The target is the Initiator Rep protein WH1 domain-containing protein from Gammaproteobacteria.

Target sequence: MSTLRHHRQSTVHPNLILRTPIFTPVGRTSRAKGRVADLSSAMREITFARTEGYDDVKIFGSRLNIDTDFKIWTGIVRAFEQYGFQPNGLEMSFSEFSRLCGYPSSAQSTVLKTRVDTSLTRIMSQVITFSAGSKTHKTHLLQSATYDIDANKIKLVPDERLWELYRIDHEILLSLDTQEALQRRETAQCLYMFIHALPKNPAPLAFSRIRSRLCLTGTEAEVNRSIVNGLAEWRRLVTWITH

Starting minibinder sequence: MTQKELFEKFLEESKPLTDEFLSNPSKIDENMKIIALLALEFSKGKSEDLLYIAASYKHYLFEQIQ

Backbone model:
Amino acid sequence: MSTLRHHRQSTVHPNLILRTPIFTPVGRTSRAKGRVADLSSAMREITFARTEGYDDVKIFGSRLNIDTDFKIWTGIVRAFEQYGFQPNGLEMSFSEFSRLCGYPSSAQSTVLKTRVDTSLTRIMSQVITFSAGSKTHKTHLLQSATYDIDANKIKLVPDERLWELYRIDHEILLSLDTQEALQRRETAQCLYMFIHALPKNPAPLAFSRIRSRLCLTGTEAEVNRSIVNGLAEWRRLVTWITH
Amino acid sequence: MTQKELFEKFLEESKPLTDEFLSNPSKIDENMKIIALLALEFSKGKSEDLLYIAASYKHYLFEQIQ
């Protein structure tokens, strides 16, 4: 059995999390809107999913934002990487959890606490369903979360089935420094994750796959312009070290 | 031109940069930002070509150091 290894400057994620529209550039203006998204097509292209026979993959719940909600999700993953899988849950201070999410200590505030609390609710609202052979599995990103405002403590209870996936599919590392550098650049973050999740020698990429991952509407020209503009913002955030 | 052929052309044209990246293999993931920007310029803004080139180049670099 593989053990989830702690990486100080990276977090490990399965292809499911990175290649499918679970965390998307959309979510800040549609936080009240639920969705049912069919992830099956993207999952069939993943070698792990084909080997395991996963099909009929769907996600239900409030839309999750790739900048804000994913930052909290990264903190949850890092908590369980650092302290191990704890089926009864992990308790930690809000300060420690926010640090694991990548917030500096100077960002501690009532506004941040509210943002974290709201995001934990949205993460808990997710149900992922998938089939393998004769079995249909239903799982959550997070089983439960408790935020005790007076004690300034957070308790996180993992979903056992999701963490089985993390143990099986844990080859993709995302740099914490790169994620921080792309802060507020949701299209660029999404592109970064998609690039890292693509296999060696991928099949030709169809534009429709890119549109689906980014959850963008409009003409092909408008979508390509949005992607170009998102990466141009990336250029402004990165020093031109090689020139 | 297929995406594979386009990537092979990208490899040929980016050889000096490839040599630089391979001289600092611990920095390849950190350099993905630069790789994505180069793929954007080479693809002339076509997102499917950009993503194909960037992902393929990442794998190429990692295989050269393994």

None of these binders has been made or assayed; all structures and binding effects are predictions.

In simulations of the complex, the L51->R variant is predicted to bind far less favorably than the starting design, which serves as the reference. On binder helix 3, L51 nestles among target L191, F194, I195 and I210. With arginine there, the binder cannot be placed reliably, probably because this hydrophobic patch offers nothing to offset a buried charge. L51 stays.

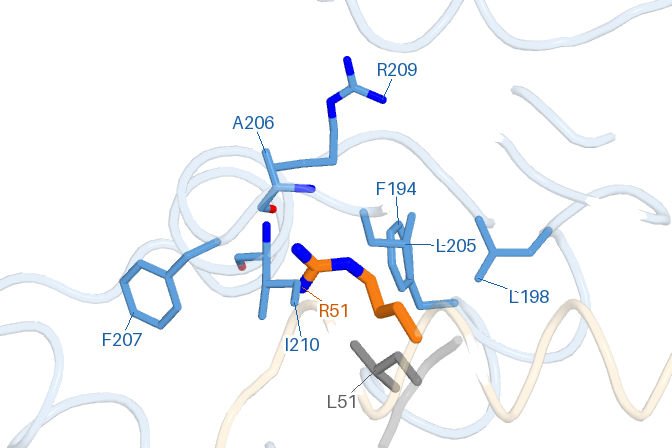
L51->R laid onto the earlier pose, with the old side chain gray, the new one orange and target residues, including F194, F207 and I210, blue. The close-ups each come from a single predicted structure, whose polar contacts are dashed; the text follows the consensus of the predictions, so the two can differ.

The predicted interaction of the Y52->W, A55->R variant is much weaker than that of the reference. In the reference, these helix 3 positions meet a target loop, Y52 against P202 and L205, and A55 against L198. The variant has no dependable binding geometry. Either larger side chain could crowd the loop, and neither is kept.

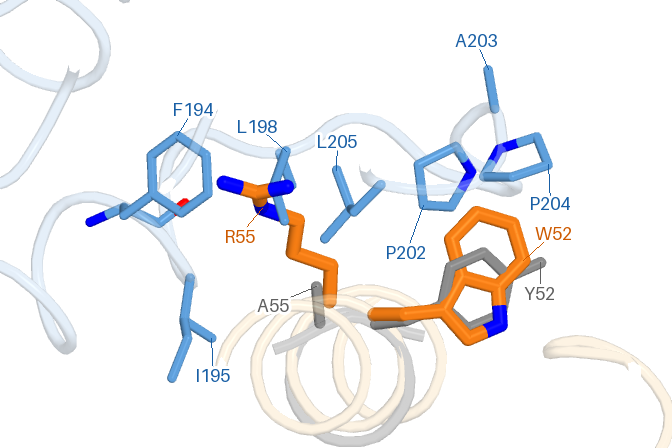
Y52->W and A55->R laid onto the earlier pose, with target L198, P202 and L205.

Computed affinity after Q3->M and M32->N stands far below that of the reference. Q3, on binder helix 1, touches target P204 and hydrogen bonds to the L205 backbone, while M32, on helix 2, rests on target H196. Methionine cannot donate a side-chain hydrogen bond, and asparagine offers less nonpolar surface. Either may matter, but the variant's placement is uncertain. Both are dropped.

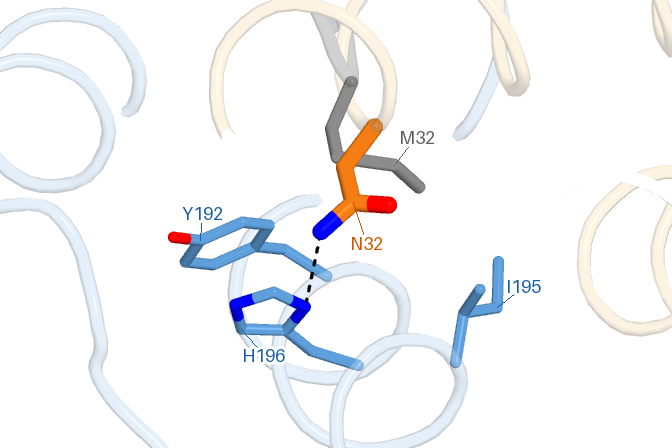
M32->N with target Y192, I195 and H196.

The binder with Q3->S and D29->E is expected to bind less avidly than the reference. Serine may be too short to reach the target L205 backbone, and glutamate lengthens a helix 2 side chain that already hydrogen bonds to target H196. Without a trustworthy model of this complex, both explanations remain guesses. The reference holds.

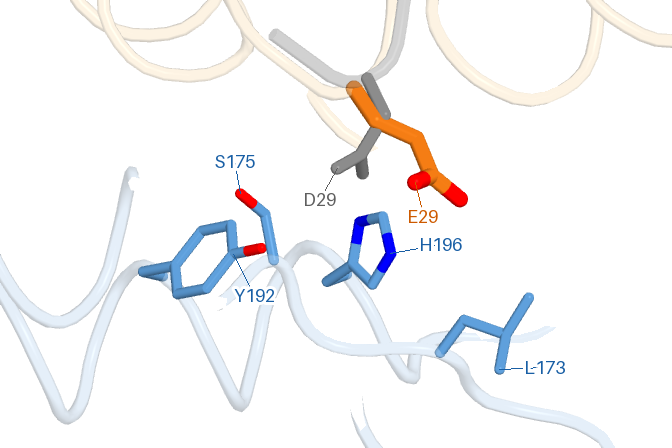
D29->E with target Y192 and H196.

Together, K33->L and A55->D are predicted to be highly unfavorable for binding. Binder K33 lies against target W234 and V238, and binder A55 against target L198. No clear arrangement emerges for the variant. A carboxylate beside leucine is a plausible cost, though it cannot be separated from the loss of lysine. The pair is discarded.

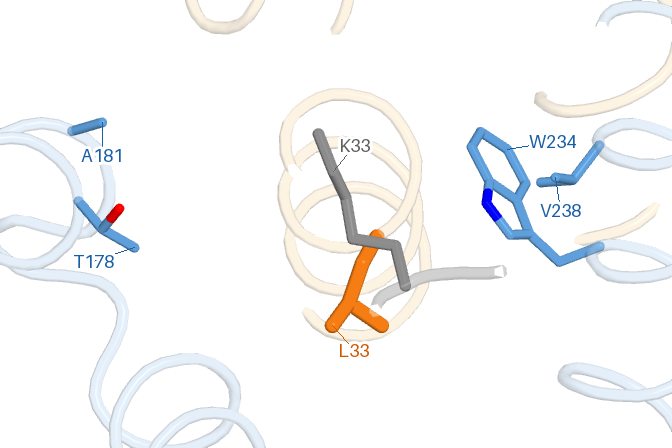
K33->L with target W234 and V238.

When K58->Y and I65->M are introduced into helix 3, modelled binding is greatly improved. K58 touches target H196 and hydrogen bonds to its backbone. Y58 also hydrogen bonds to H196, while its ring packs among target Y192, I195, H196, W234 and W240. M65 reaches target I241, where I65 has no lasting contact.

The binder shifts as well: its M32 gains target A232, W234 and R235, its K33 leaves W234 and V238, and its A36 leaves W234. Filling an aromatic patch seems a likely source of the gain, although neither mutation is tested alone. This variant becomes the reference.

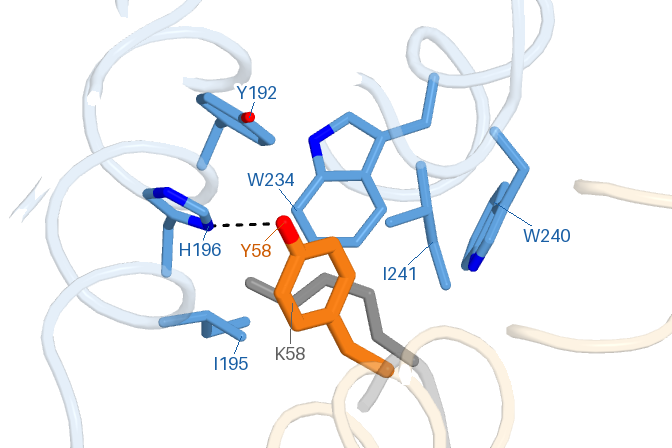
K58->Y, with the old binder laid onto the new pose, among target Y192, H196 and W234.

The L37->E variant is predicted to bind the target more favorably than the reference. In the shifted pose, L37 on helix 2 touches target V228. E37 instead forms a salt bridge with target R225, suggesting that charge pairing is worth more here than nonpolar contact. Among changes elsewhere, binder F21 gains target V238, and binder A36 replaces M32 and K33 against target A232. E37 is carried forward.

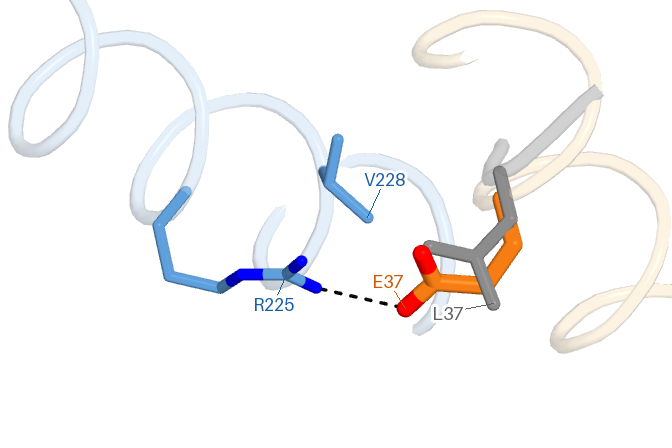
L37->E with target R225 and V228.

With A55->F and M65->E, the computed interaction loses strength against the reference. F55 keeps alanine's contact with target I195 and adds L198, K200 and P202, but binder Y52 loses P202. At the end of helix 3, M65 covers target V238, I241 and T242, whereas E65 retains only I241. Placing a charge on that largely nonpolar surface may outweigh anything the ring adds. Neither mutation is adopted.

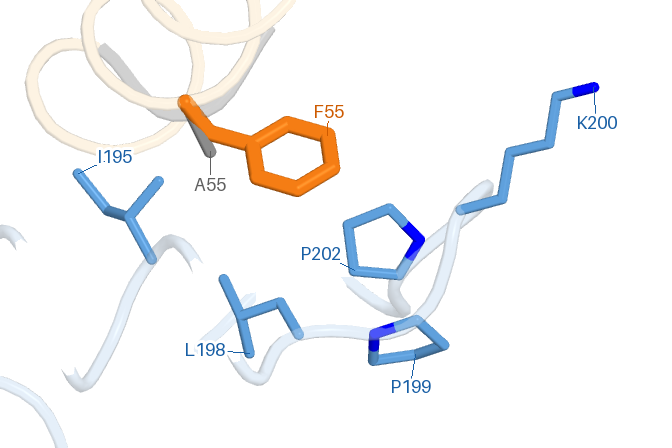
A55->F with target I195, L198, K200 and P202.

Predicted affinity after P25->H and A54->F falls below that of the reference. On helix 2, P25 rests against target H243, while H25 only grazes T242. On helix 3, F54 meets target L231 just as alanine does, so its bulk finds no new partner. Binder E48 and H59 gain hydrogen bonds to the target backbone, and binder A36 loses target A232. These mixed changes do not clearly explain the decline. The reference stands.

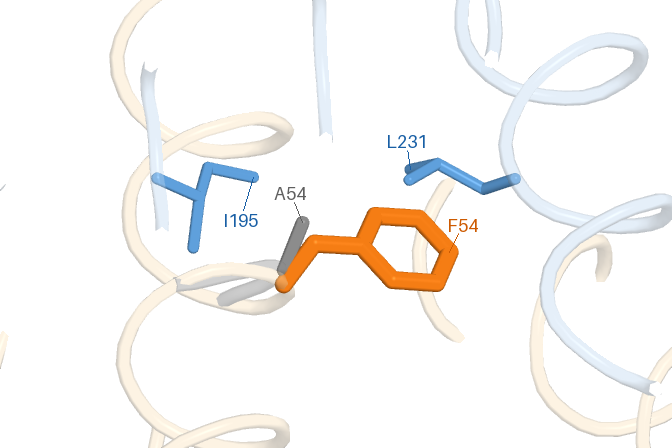
A54->F with target I195 and L231.

The binder carrying Q3->Y and L40->W is expected to bind about as avidly as the reference. Y3 lies on target P204, as glutamine does. On helix 2, W40 preserves leucine's contacts with target N224 and V228 and adds R225. Both sites appear to have room for a ring, with no net benefit from the pair, so Q3 and L40 remain.

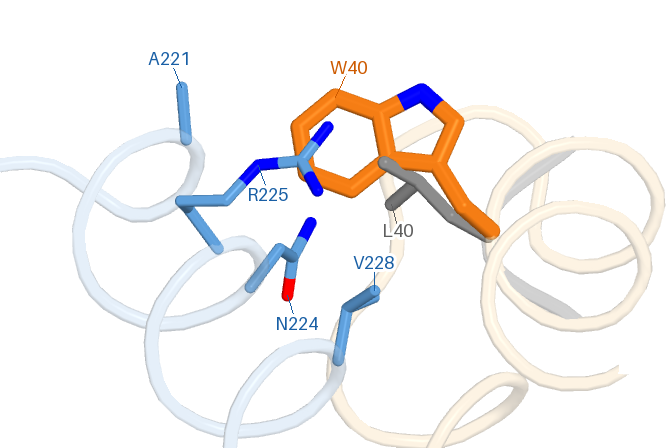
L40->W with target N224, R225 and V228.

The combination of I28->Q and E37->W is strongly unfavorable for modelled binding. On helix 2, I28 sits against target R235 and V238, and the more polar glutamine keeps only V238. W37 touches target V228 but gives up the salt bridge to R225. That loss fits the earlier advantage of glutamate over leucine, although poorer packing at position 28 may contribute. Both mutations are set aside.

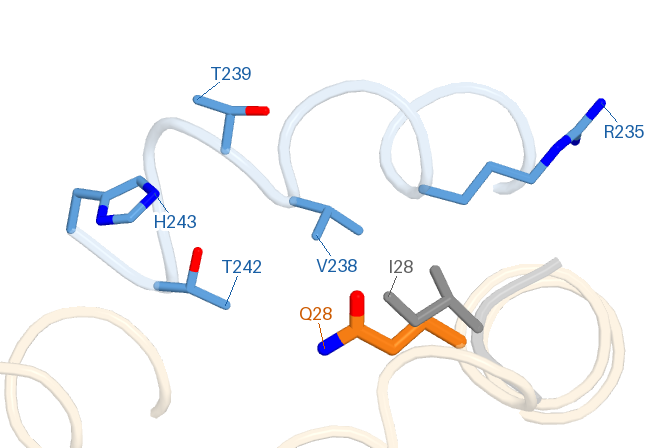
I28->Q with target R235 and V238.

Introducing M32->Q and S47->E sharply weakens predicted binding. S47, at the start of helix 3, fits against target F207 and E220 and hydrogen bonds to E220 and N224. The variant docks differently: E47 pairs with target R235 and touches V238 and T242, while Q32 meets target G230 in place of methionine's W234 and R235. Repulsion from E220 could help drive this rearrangement. The reference is unchanged.

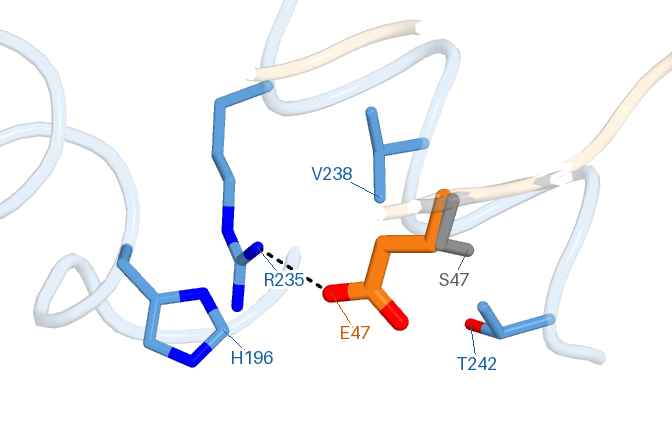
S47->E, with the old binder laid onto the new pose, near target R235, V238 and T242.

In simulation, the P25->K, S47->D variant is predicted to bind far less favorably than the reference. It replaces both the proline that meets target H243 and the serine bonded to target E220 and N224, and its position on the target is unresolved. Aspartate would again put an acid next to E220, though the proline mutation may share responsibility. Neither is retained.

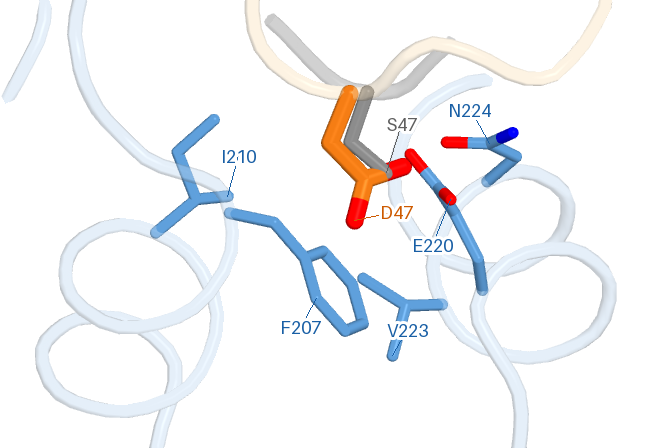
S47->D laid onto the earlier pose, with target F207, E220 and N224.

The modelled interaction of the A55->V variant keeps roughly the strength of the reference. Valine maintains the contact with target I195 and also reaches P202. A small nonpolar increase thus seems tolerated where the variants containing arginine, aspartate or phenylalanine fare worse, each with a second mutation. With no clear gain, A55 stays.

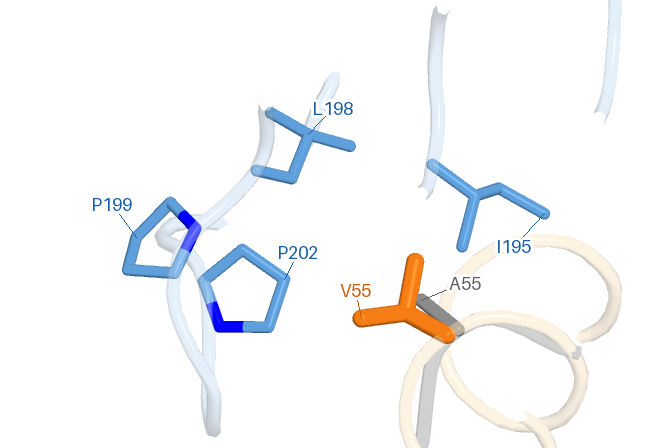
A55->V with target I195 and P202.

After D29->W and K46->Y, computed affinity lies far below that of the reference. In this pose D29 forms a salt bridge with target R235; tryptophan still touches the arginine but cannot match its charge. In the binder loop, K46 only brushes target E220 and N224, whereas Y46 settles on V228. Despite some new contacts elsewhere, binder S47 loses a hydrogen bond to target E220, and binder L51 loses target F194. These losses plausibly dominate, and the variant is dropped.

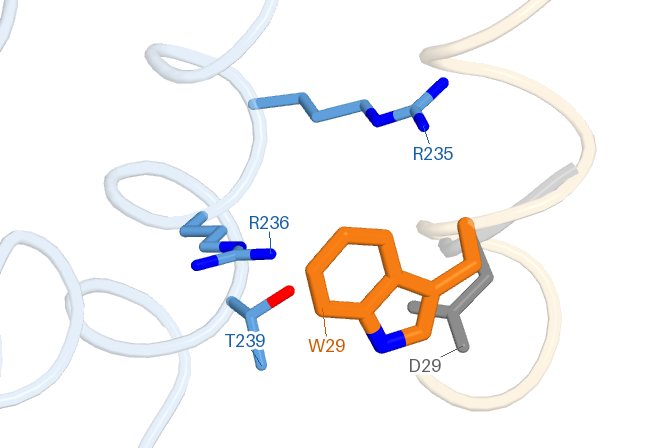
D29->W, with the old binder laid onto the new pose, beside target R235, R236 and T239.

With F21->M and S56->Q, the binder is predicted to hold the target more avidly than the reference does. S56 on helix 3 has no consistent partner, but the longer glutamine hydrogen bonds to the backbone of target K200. On helix 1, M21 makes only glancing contact with target V238, where F21 packs. Binder L61 picks up V238, and binder E48 regains a hydrogen bond to the target F207 backbone. The added bonds may explain the gain, but the mutations are not separated. Both enter the reference.

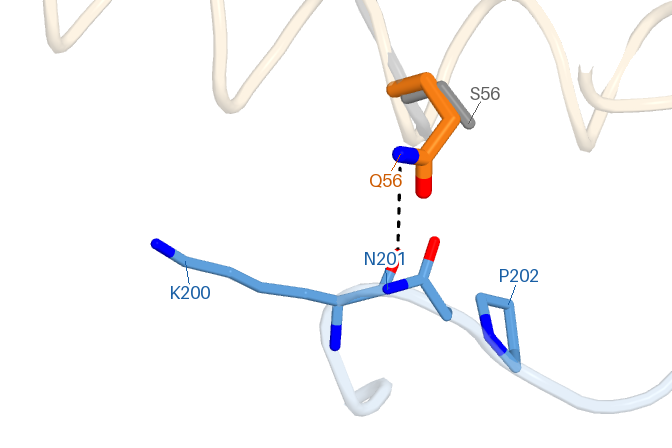
S56->Q with target K200, N201 and P202.

The pairing of S47->W and Y52->V is computed to be unfavorable for binding. W47 reaches target R211 and V223 and bonds to N224 through its backbone, but lacks serine's hydrogen bonds to E220. V52 loses tyrosine's faint contact with target N201 and P202. Binder E48 also comes away from target L205, A206 and F207, suggesting that the start of helix 3 sits less snugly. S47 and Y52 are kept.

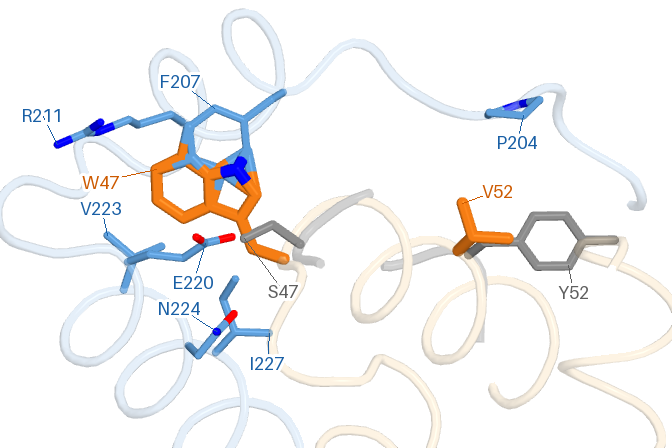
S47->W and Y52->V with target F207, R211, E220, V223 and N224.

When A39->G and L50->A are introduced, predicted binding is severely weakened. On helix 3, L50 spans target N224 and I227, while alanine reaches only I227. Glycine removes A39's marginal contact with target L231 and may destabilize helix 2. Binder A54 also loses L231, and binder E48 leaves target L205 and A206 and approaches the like-charged E220. Smaller side chains appear to loosen the surrounding fit, and both mutations are rejected.

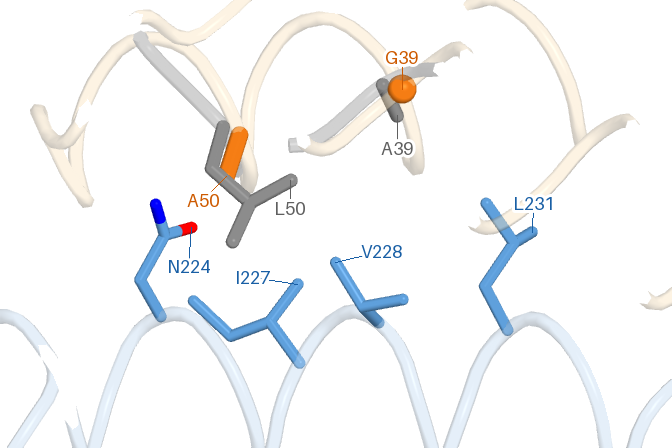
L50->A and A39->G with target N224, I227, V228 and L231.

The best design overall carries F21->M, L37->E, S56->Q, K58->Y and I65->M. Its interface is modelled with confidence, and it is predicted to bind far better than the starting design.

Final sequence: MTQKELFEKFLEESKPLTDEMLSNPSKIDENMKIIAELALEFSKGKSEDLLYIAAQYYHYLFEQMQ

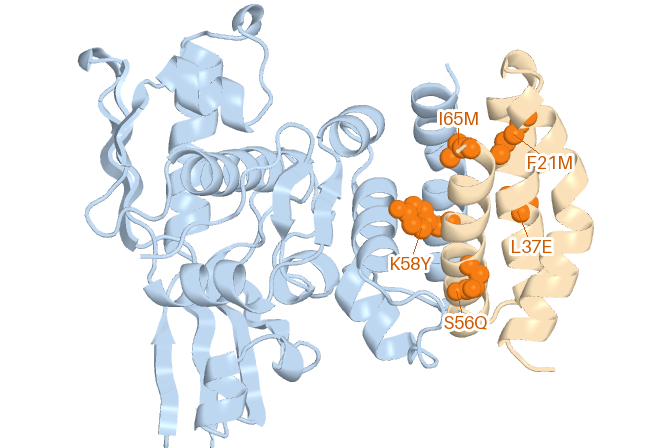
The final complex, with the target pale blue, the binder pale orange and side chains that differ from the start as orange spheres.

For this target, the predictions favor a largely nonpolar face along binder helix 3. L50 lies on target I227, L51 sits among F194, I195 and I210, and F62 and M65 cover the surface around I241. At binder position 58, the favored design has a tyrosine that both packs into the target's aromatic patch and hydrogen bonds to H196. Small side chains suffice at 54 and 55, with valine tolerated at 55.

Around that face, the predictions favor matched polar groups: a small hydroxyl at binder position 47 for target E220 and N224, and E48 and Q56 reaching the target backbone. Helix 2 supplies nonpolar packing through I28, M32, A36 and L40, and acids at 29 and 37 for target R235 and R225, respectively.

The preferences for L51 and E37 and the tolerance of V55 rest on single mutations; the rest are inferred from paired changes and modelled contacts. On that evidence, the changes to avoid are charges on the nonpolar face at 51, 55 or 65, acidic or bulky residues at 47, trimming L50, and trading either helix 2 salt bridge for hydrophobic bulk.